The target is the ribonuclease VapC from a Candidatus Bathyarchaeota archaeon, possibly a single domain of it. The binder was a nanobody, numbered here sequentially along its chain.

Target sequence: MKILDTSVIIGILRGDSELKKLIEKLKGEEVATTVLTYFEIFSRIYHRNLKNEERMVRRMLRLMPILDFDEVAADKASEIMGKLLKIGKPINVIDAMISGIALANGIEEIITKDGDFKVIEEVCDELKINILNHQILRP

Starting nanobody: QVQLVESGGGLVQPGGSLRLSCAASRSISDFRAMGWYRQAPGKERESVASHFFSYLILYADSVKGRFTISRDNAKNTVYLQMNSLKPEDTAVYYCTTMDRETFELSWGQGTQVTVSS

The site was mostly helical. The target's Ile12, Leu13, Ile23, Met56, Met60 and Leu63 formed a hydrophobic surface, bordered by Lys20, Glu30, Arg55, Arg59 and a loop at Gly15 and Asp16. Every structure and outcome described here was a model's prediction, not an experimental result. Each variant was built on the running best, initially the starting nanobody.

F53L was predicted to bind worse than the running best. In CDR2, Phe53 had rested against the target's Arg14, Gly15 and Met56, whereas leucine reached only Ile12. The smaller, branched side chain probably covered this patch less well.

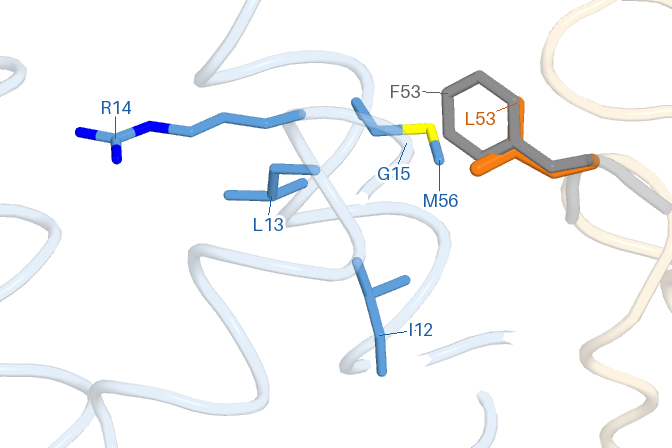
F53L near target Ile12, Arg14, Gly15 and Met56, with the old side chain gray, the new one orange and target residues blue. These views use one predicted model apiece and draw its polar contacts as dashes; the text goes by what most predictions agree on, which may be fewer bonds.

With R32K, the modeled complex weakened sharply. Arg32, in CDR1, had hydrogen-bonded to the backbone of the target's Leu13 and lain against Met56. Lysine kept the charge with a shorter reach, but the variant could not be placed reliably, so charge alone seemed insufficient.

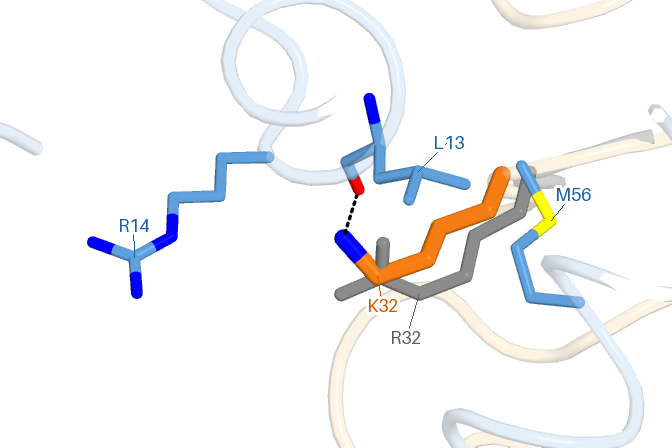
R32K beside target Leu13, Arg14 and Met56.

Modeling suggested that R32H greatly loosened binding. Histidine can donate a hydrogen bond, but its short, polar ring may have been unable to replace arginine's contacts with target Leu13 and Met56. No dependable pose emerged.

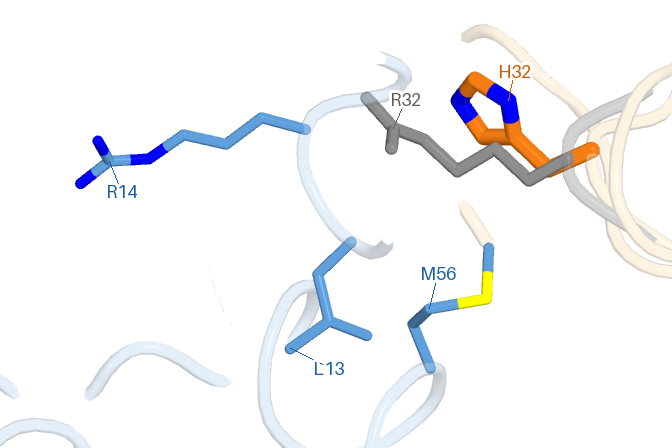
R32H with target Leu13, Arg14 and Met56.

The R32L/G35T/L56M variant was expected to bind far worse. It removed the Arg32 hydrogen bond, enlarged a CDR1 glycine that grazed the target's Arg59, and replaced a CDR2 leucine nestled against target Ile12, Ile23 and Met60. The pose was uncertain, and no single mutation could be blamed.

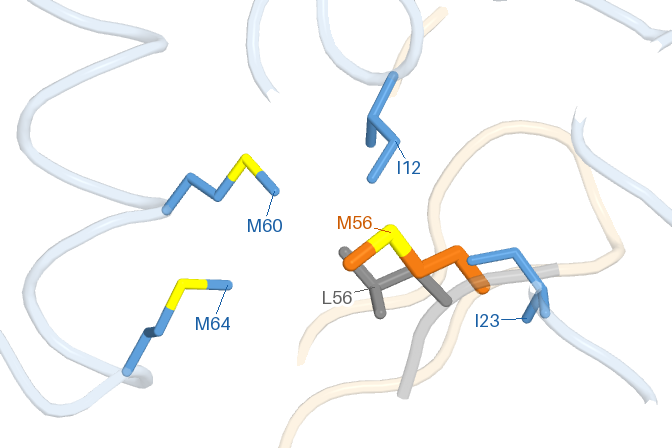
L56M among target Ile12, Ile23, Met60 and Met64.

Against the running best, F52R/L56F/L58M was also predicted to be far worse. In CDR2, Phe52 had covered the target's Met56, Arg59, Met60 and Leu63, while Leu58 met Leu63 and Met64. Putting a positive charge on this oily surface, near Arg59, was plausibly costly, though the bulkier Phe56 or flexible Met58 could also have contributed. The model gave no trustworthy arrangement.

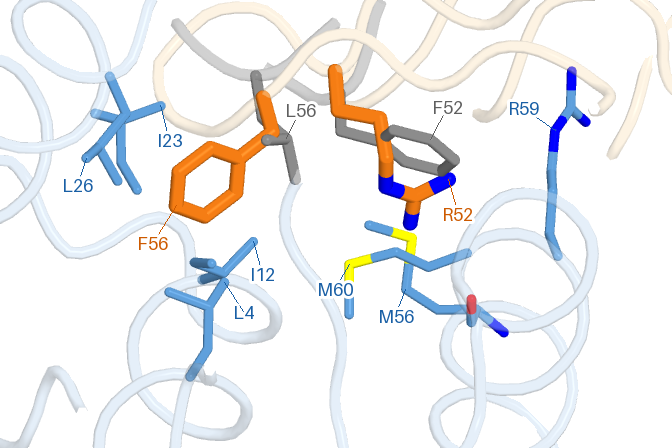
F52R and L56F laid onto the earlier pose, near target Ile12, Ile23, Met56, Arg59 and Met60.

With S54E/L58W/M98L, predicted binding fell steeply. Ser54 of CDR2 had only brushed the target's Lys20, and Met98 of CDR3 had lain on its Arg55 and Met56. Tryptophan may have been too large for the place Leu58 occupied, but without a credible pose the three effects could not be separated.

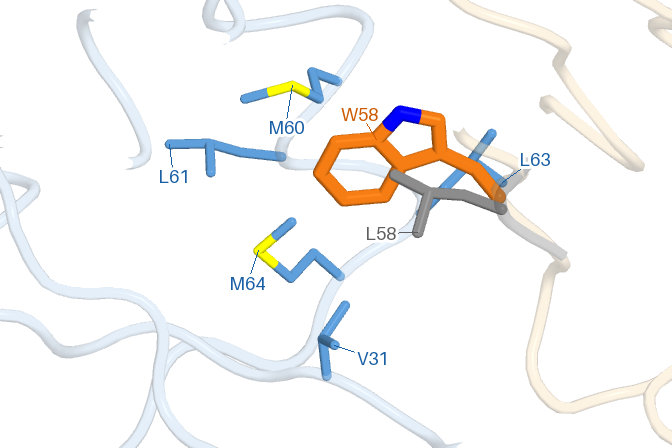
L58W laid onto the earlier pose, near target Val31, Met60, Leu63 and Met64.

The model suggested that L58M alone loosened binding severely, leaving the placement in doubt. Leucine's compact, branched shape may have suited the target's Leu63 and Met64 better than a flexible chain, although the contacts did not explain so large a loss.

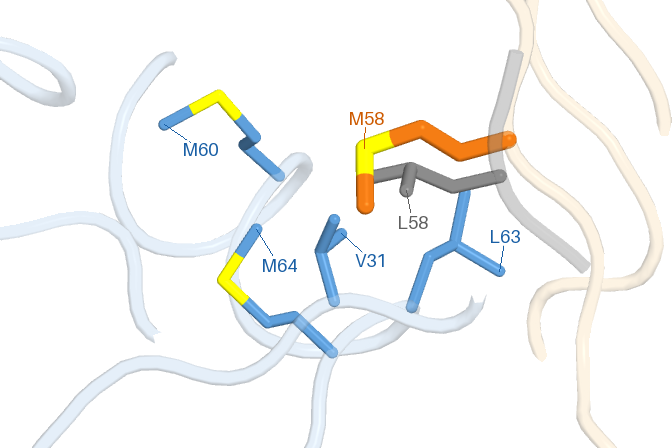
L58M beside target Met60, Leu63 and Met64.

The S54D variant was predicted to bind better. Where serine had hardly reached the target's Lys20, aspartate pressed against it and formed a salt bridge. The neighboring binder residue, Tyr55, also gained contact with target Ile12. Pairing a charge at the edge of the hydrophobic surface likely explained the gain, and this variant became the running best.

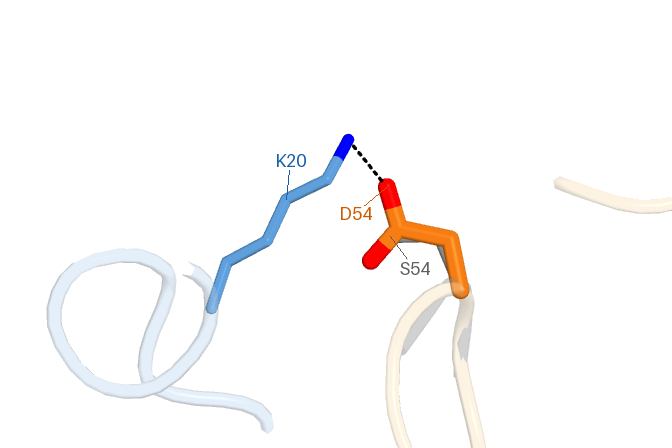
S54D facing target Lys20.

Compared with that design, R32M was predicted to be far worse. Methionine is long like arginine, but could not donate the hydrogen bond to the backbone of target Leu13. The pose was too uncertain to show whether it retained contact with Met56.

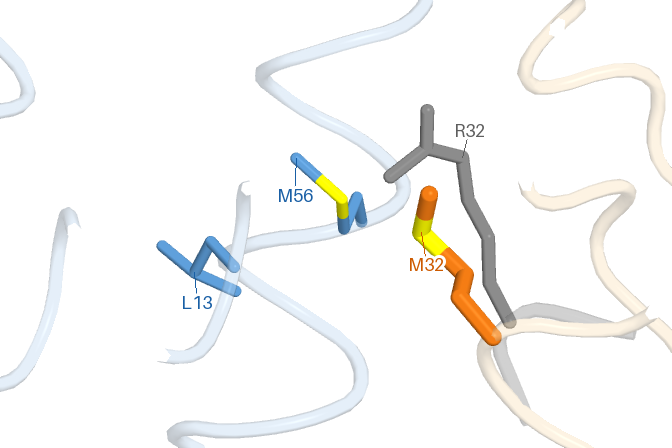
R32M near target Leu13 and Met56.

Owing to F53N, the modeled complex weakened greatly and lost its well-defined pose. Phe53 had been lying against the target's Arg14 and Gly15. In this background, a small amide apparently could not make up for the missing ring.

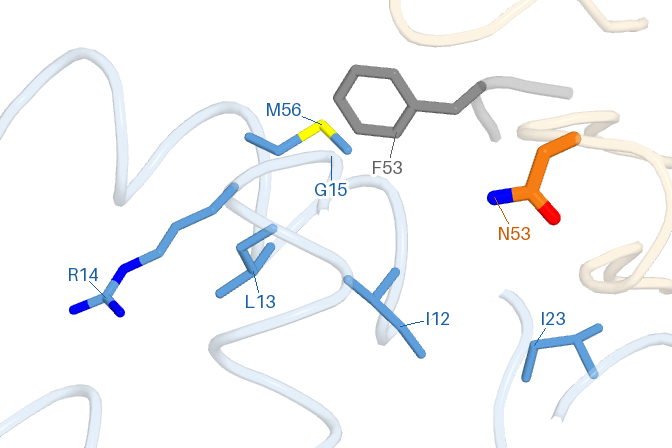
F53N laid onto the earlier pose, near target Ile12, Arg14 and Gly15.

Modeling indicated that R32I/F53Q/L58Y made binding much looser. The variant gave up the Arg32 hydrogen bond to target Leu13, the Phe53 ring against Arg14 and Gly15, and the Leu58 fit against Leu63 and Met64. With no reliable structure, any of these could have been responsible.

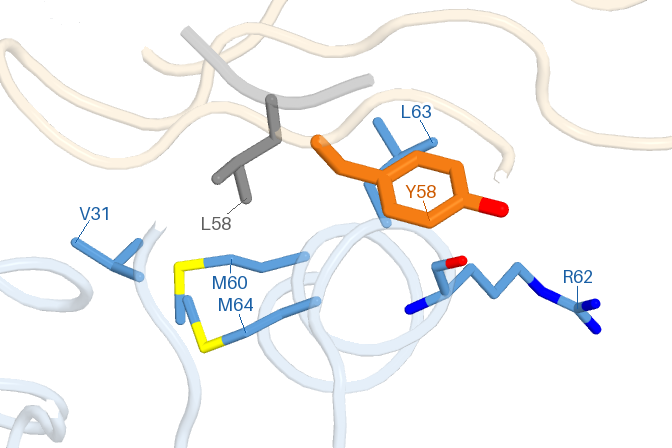
L58Y laid onto the earlier pose, near target Met60, Leu63 and Met64.

The F53N/M98L/L105E variant was expected to bind better. Asn53 traded the ring's contacts for a hydrogen bond to the backbone of target Ile12. In CDR3, Leu98 kept methionine's contacts with target Arg55 and Met56 and added Arg59. Glu105 lay against Arg55, as leucine had, and also formed a salt bridge with Arg59.

Elsewhere, the binder's Tyr55 exchanged contact with target Ile12 for Asp16, Thr102 gained a backbone hydrogen bond to target Asn52, and Leu58 lost touch with Met64. Since F53N alone had fared badly, the CDR3 mutations probably supported it, though neither was tested by itself. All three were carried forward in the new running best.

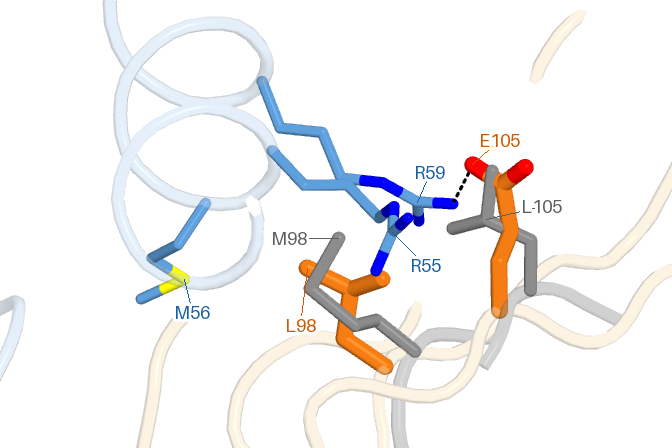
M98L and L105E beside target Arg55, Met56 and Arg59.

Relative to that design, R32F was predicted to be better. By then, Arg32 no longer hydrogen-bonded to target Leu13 and simply leaned on Gly15 and Met56. Phenylalanine settled against Ile12, Leu13, Met56 and Met60, suggesting that a large nonpolar ring filled this hollow well. The earlier substitutions here had been smaller or more flexible, and had also cost a hydrogen bond that was now already gone.

The binder's Ala33 and Thr96 gained contacts with target Arg59, and Leu58 regained Met64. The recent Tyr55 and Thr102 gains disappeared, as did the contact of binder Phe52 with target Met56. R32F joined the running best.

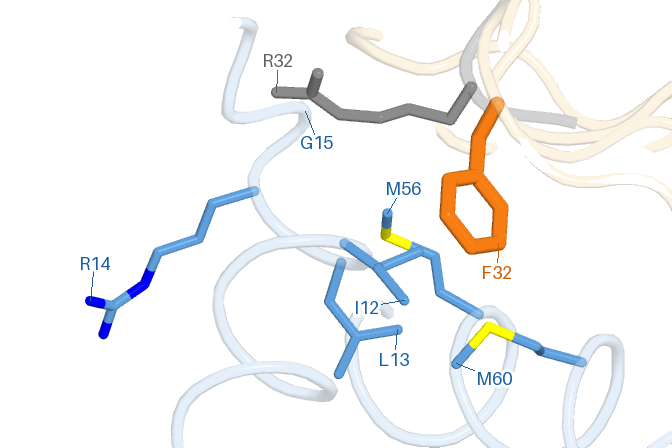
R32F among target Ile12, Leu13, Met56 and Met60.

With F32M/D54E/L98Y, the modeled complex became much weaker. Met32 retained only target Met56 from the ring's contacts. Glu54, despite keeping the charge, lost the Lys20 salt bridge and merely skimmed Ile23. Tyr98 hydrogen-bonded to the backbone of target Asn52 but let go of Arg59, and binder Phe103 lost its backbone hydrogen bond to Arg55. New contacts from binder Tyr55 to target Gly15 and Asp16 apparently could not offset the combined losses.

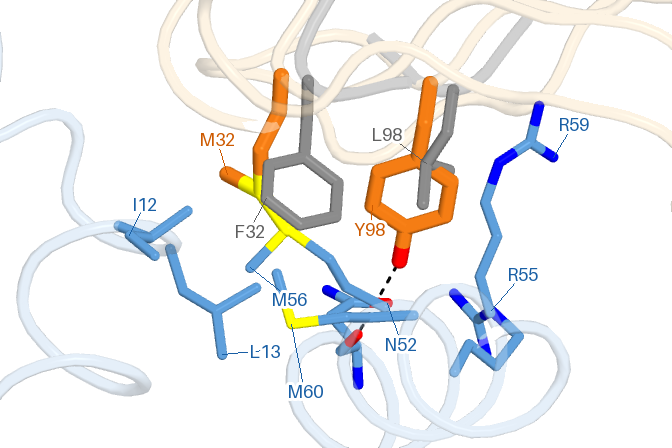
L98Y and F32M near target Ile12, Leu13, Asn52, Arg55, Met56 and Arg59.

The model suggested that D54Y loosened binding. Uncharged tyrosine could not form the salt bridge and made only glancing contact with the target's Lys20. Binder Tyr55 also lost its hydrogen bond to the Asp16 backbone and its contact with Leu19, while Phe32 lost Ile12. Aspartate may therefore have helped to seat its neighbors as well.

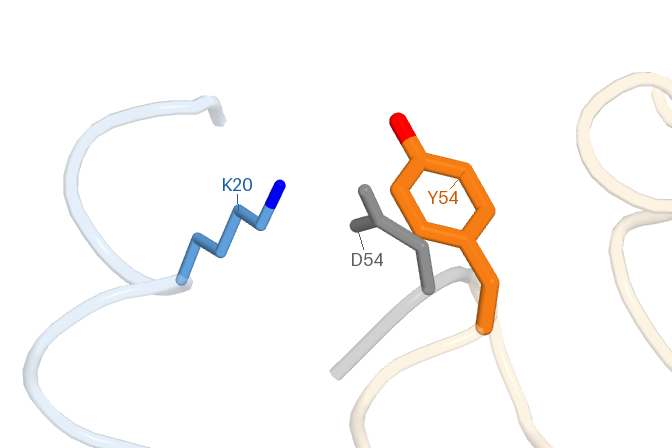
D54Y next to target Lys20.

The F32K variant was predicted to bind far worse. Lysine left the hydrophobic hollow and formed salt bridges with the target's Asp95 and Asp114 as the pose shifted. Binder Ala33 lost contact with target Arg59, Thr96 lost its backbone hydrogen bond to that residue, and framework Lys64 no longer lay against Glu30. The new charge pairs seemingly did not repay the lost fit.

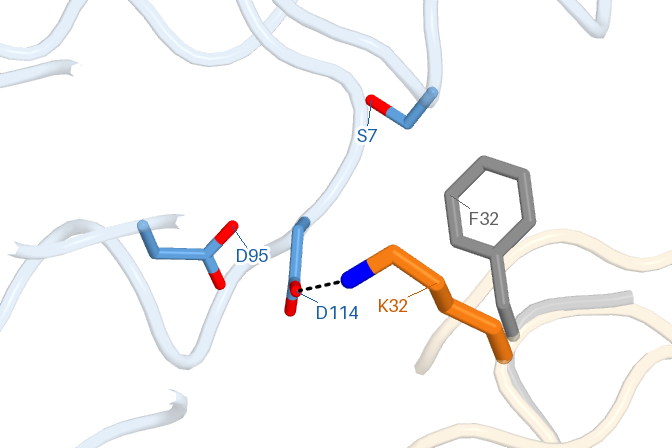
F32K with target Ser7, Asp95 and Asp114, the old binder laid onto the new pose.

The best design overall carried R32F/F53N/S54D/M98L/L105E. It was predicted to bind far better than the starting nanobody, with a confidently modeled interface.

Final nanobody: QVQLVESGGGLVQPGGSLRLSCAASRSISDFFAMGWYRQAPGKERESVASHFNDYLILYADSVKGRFTISRDNAKNTVYLQMNSLKPEDTAVYYCTTLDRETFEESWGQGTQVTVSS

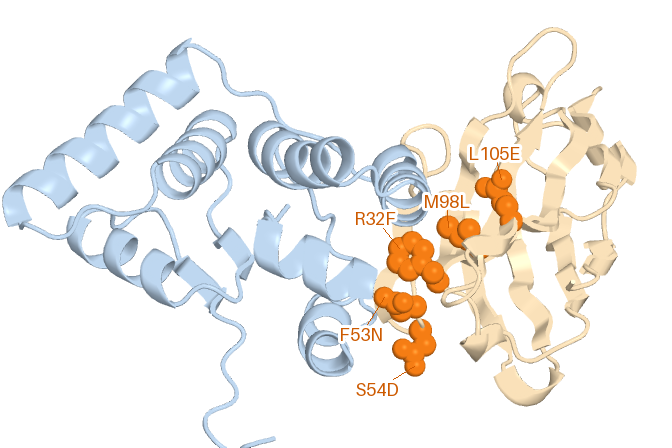
The whole final complex, with the target pale blue, the binder pale orange and side chains that differ from the start as orange spheres.

For this target, the predictions favored a closely fitted hydrophobic center with complementary charges around it. The binder's Phe32, Phe52, Leu56 and Leu58 covered the surface running from target Ile12 and Leu13 to Leu63 and Met64, while Leu98 and Phe103 lay against Met56. At the edges, a short acid at binder position 54 paired with target Lys20, Glu105 with Arg59, and the original Lys64 with Glu30. Binder Tyr55 and Thr96 supplied hydrogen bonds to the Asp16 backbone and to Arg59. Asn53, Leu98 and Glu105 were supported only as a set.

The predictions argued against lysine, histidine or aliphatic side chains at binder position 32, against replacing Leu58 even with methionine, against a bulky neutral residue at 54, and against removing the ring at 53 without accompanying changes.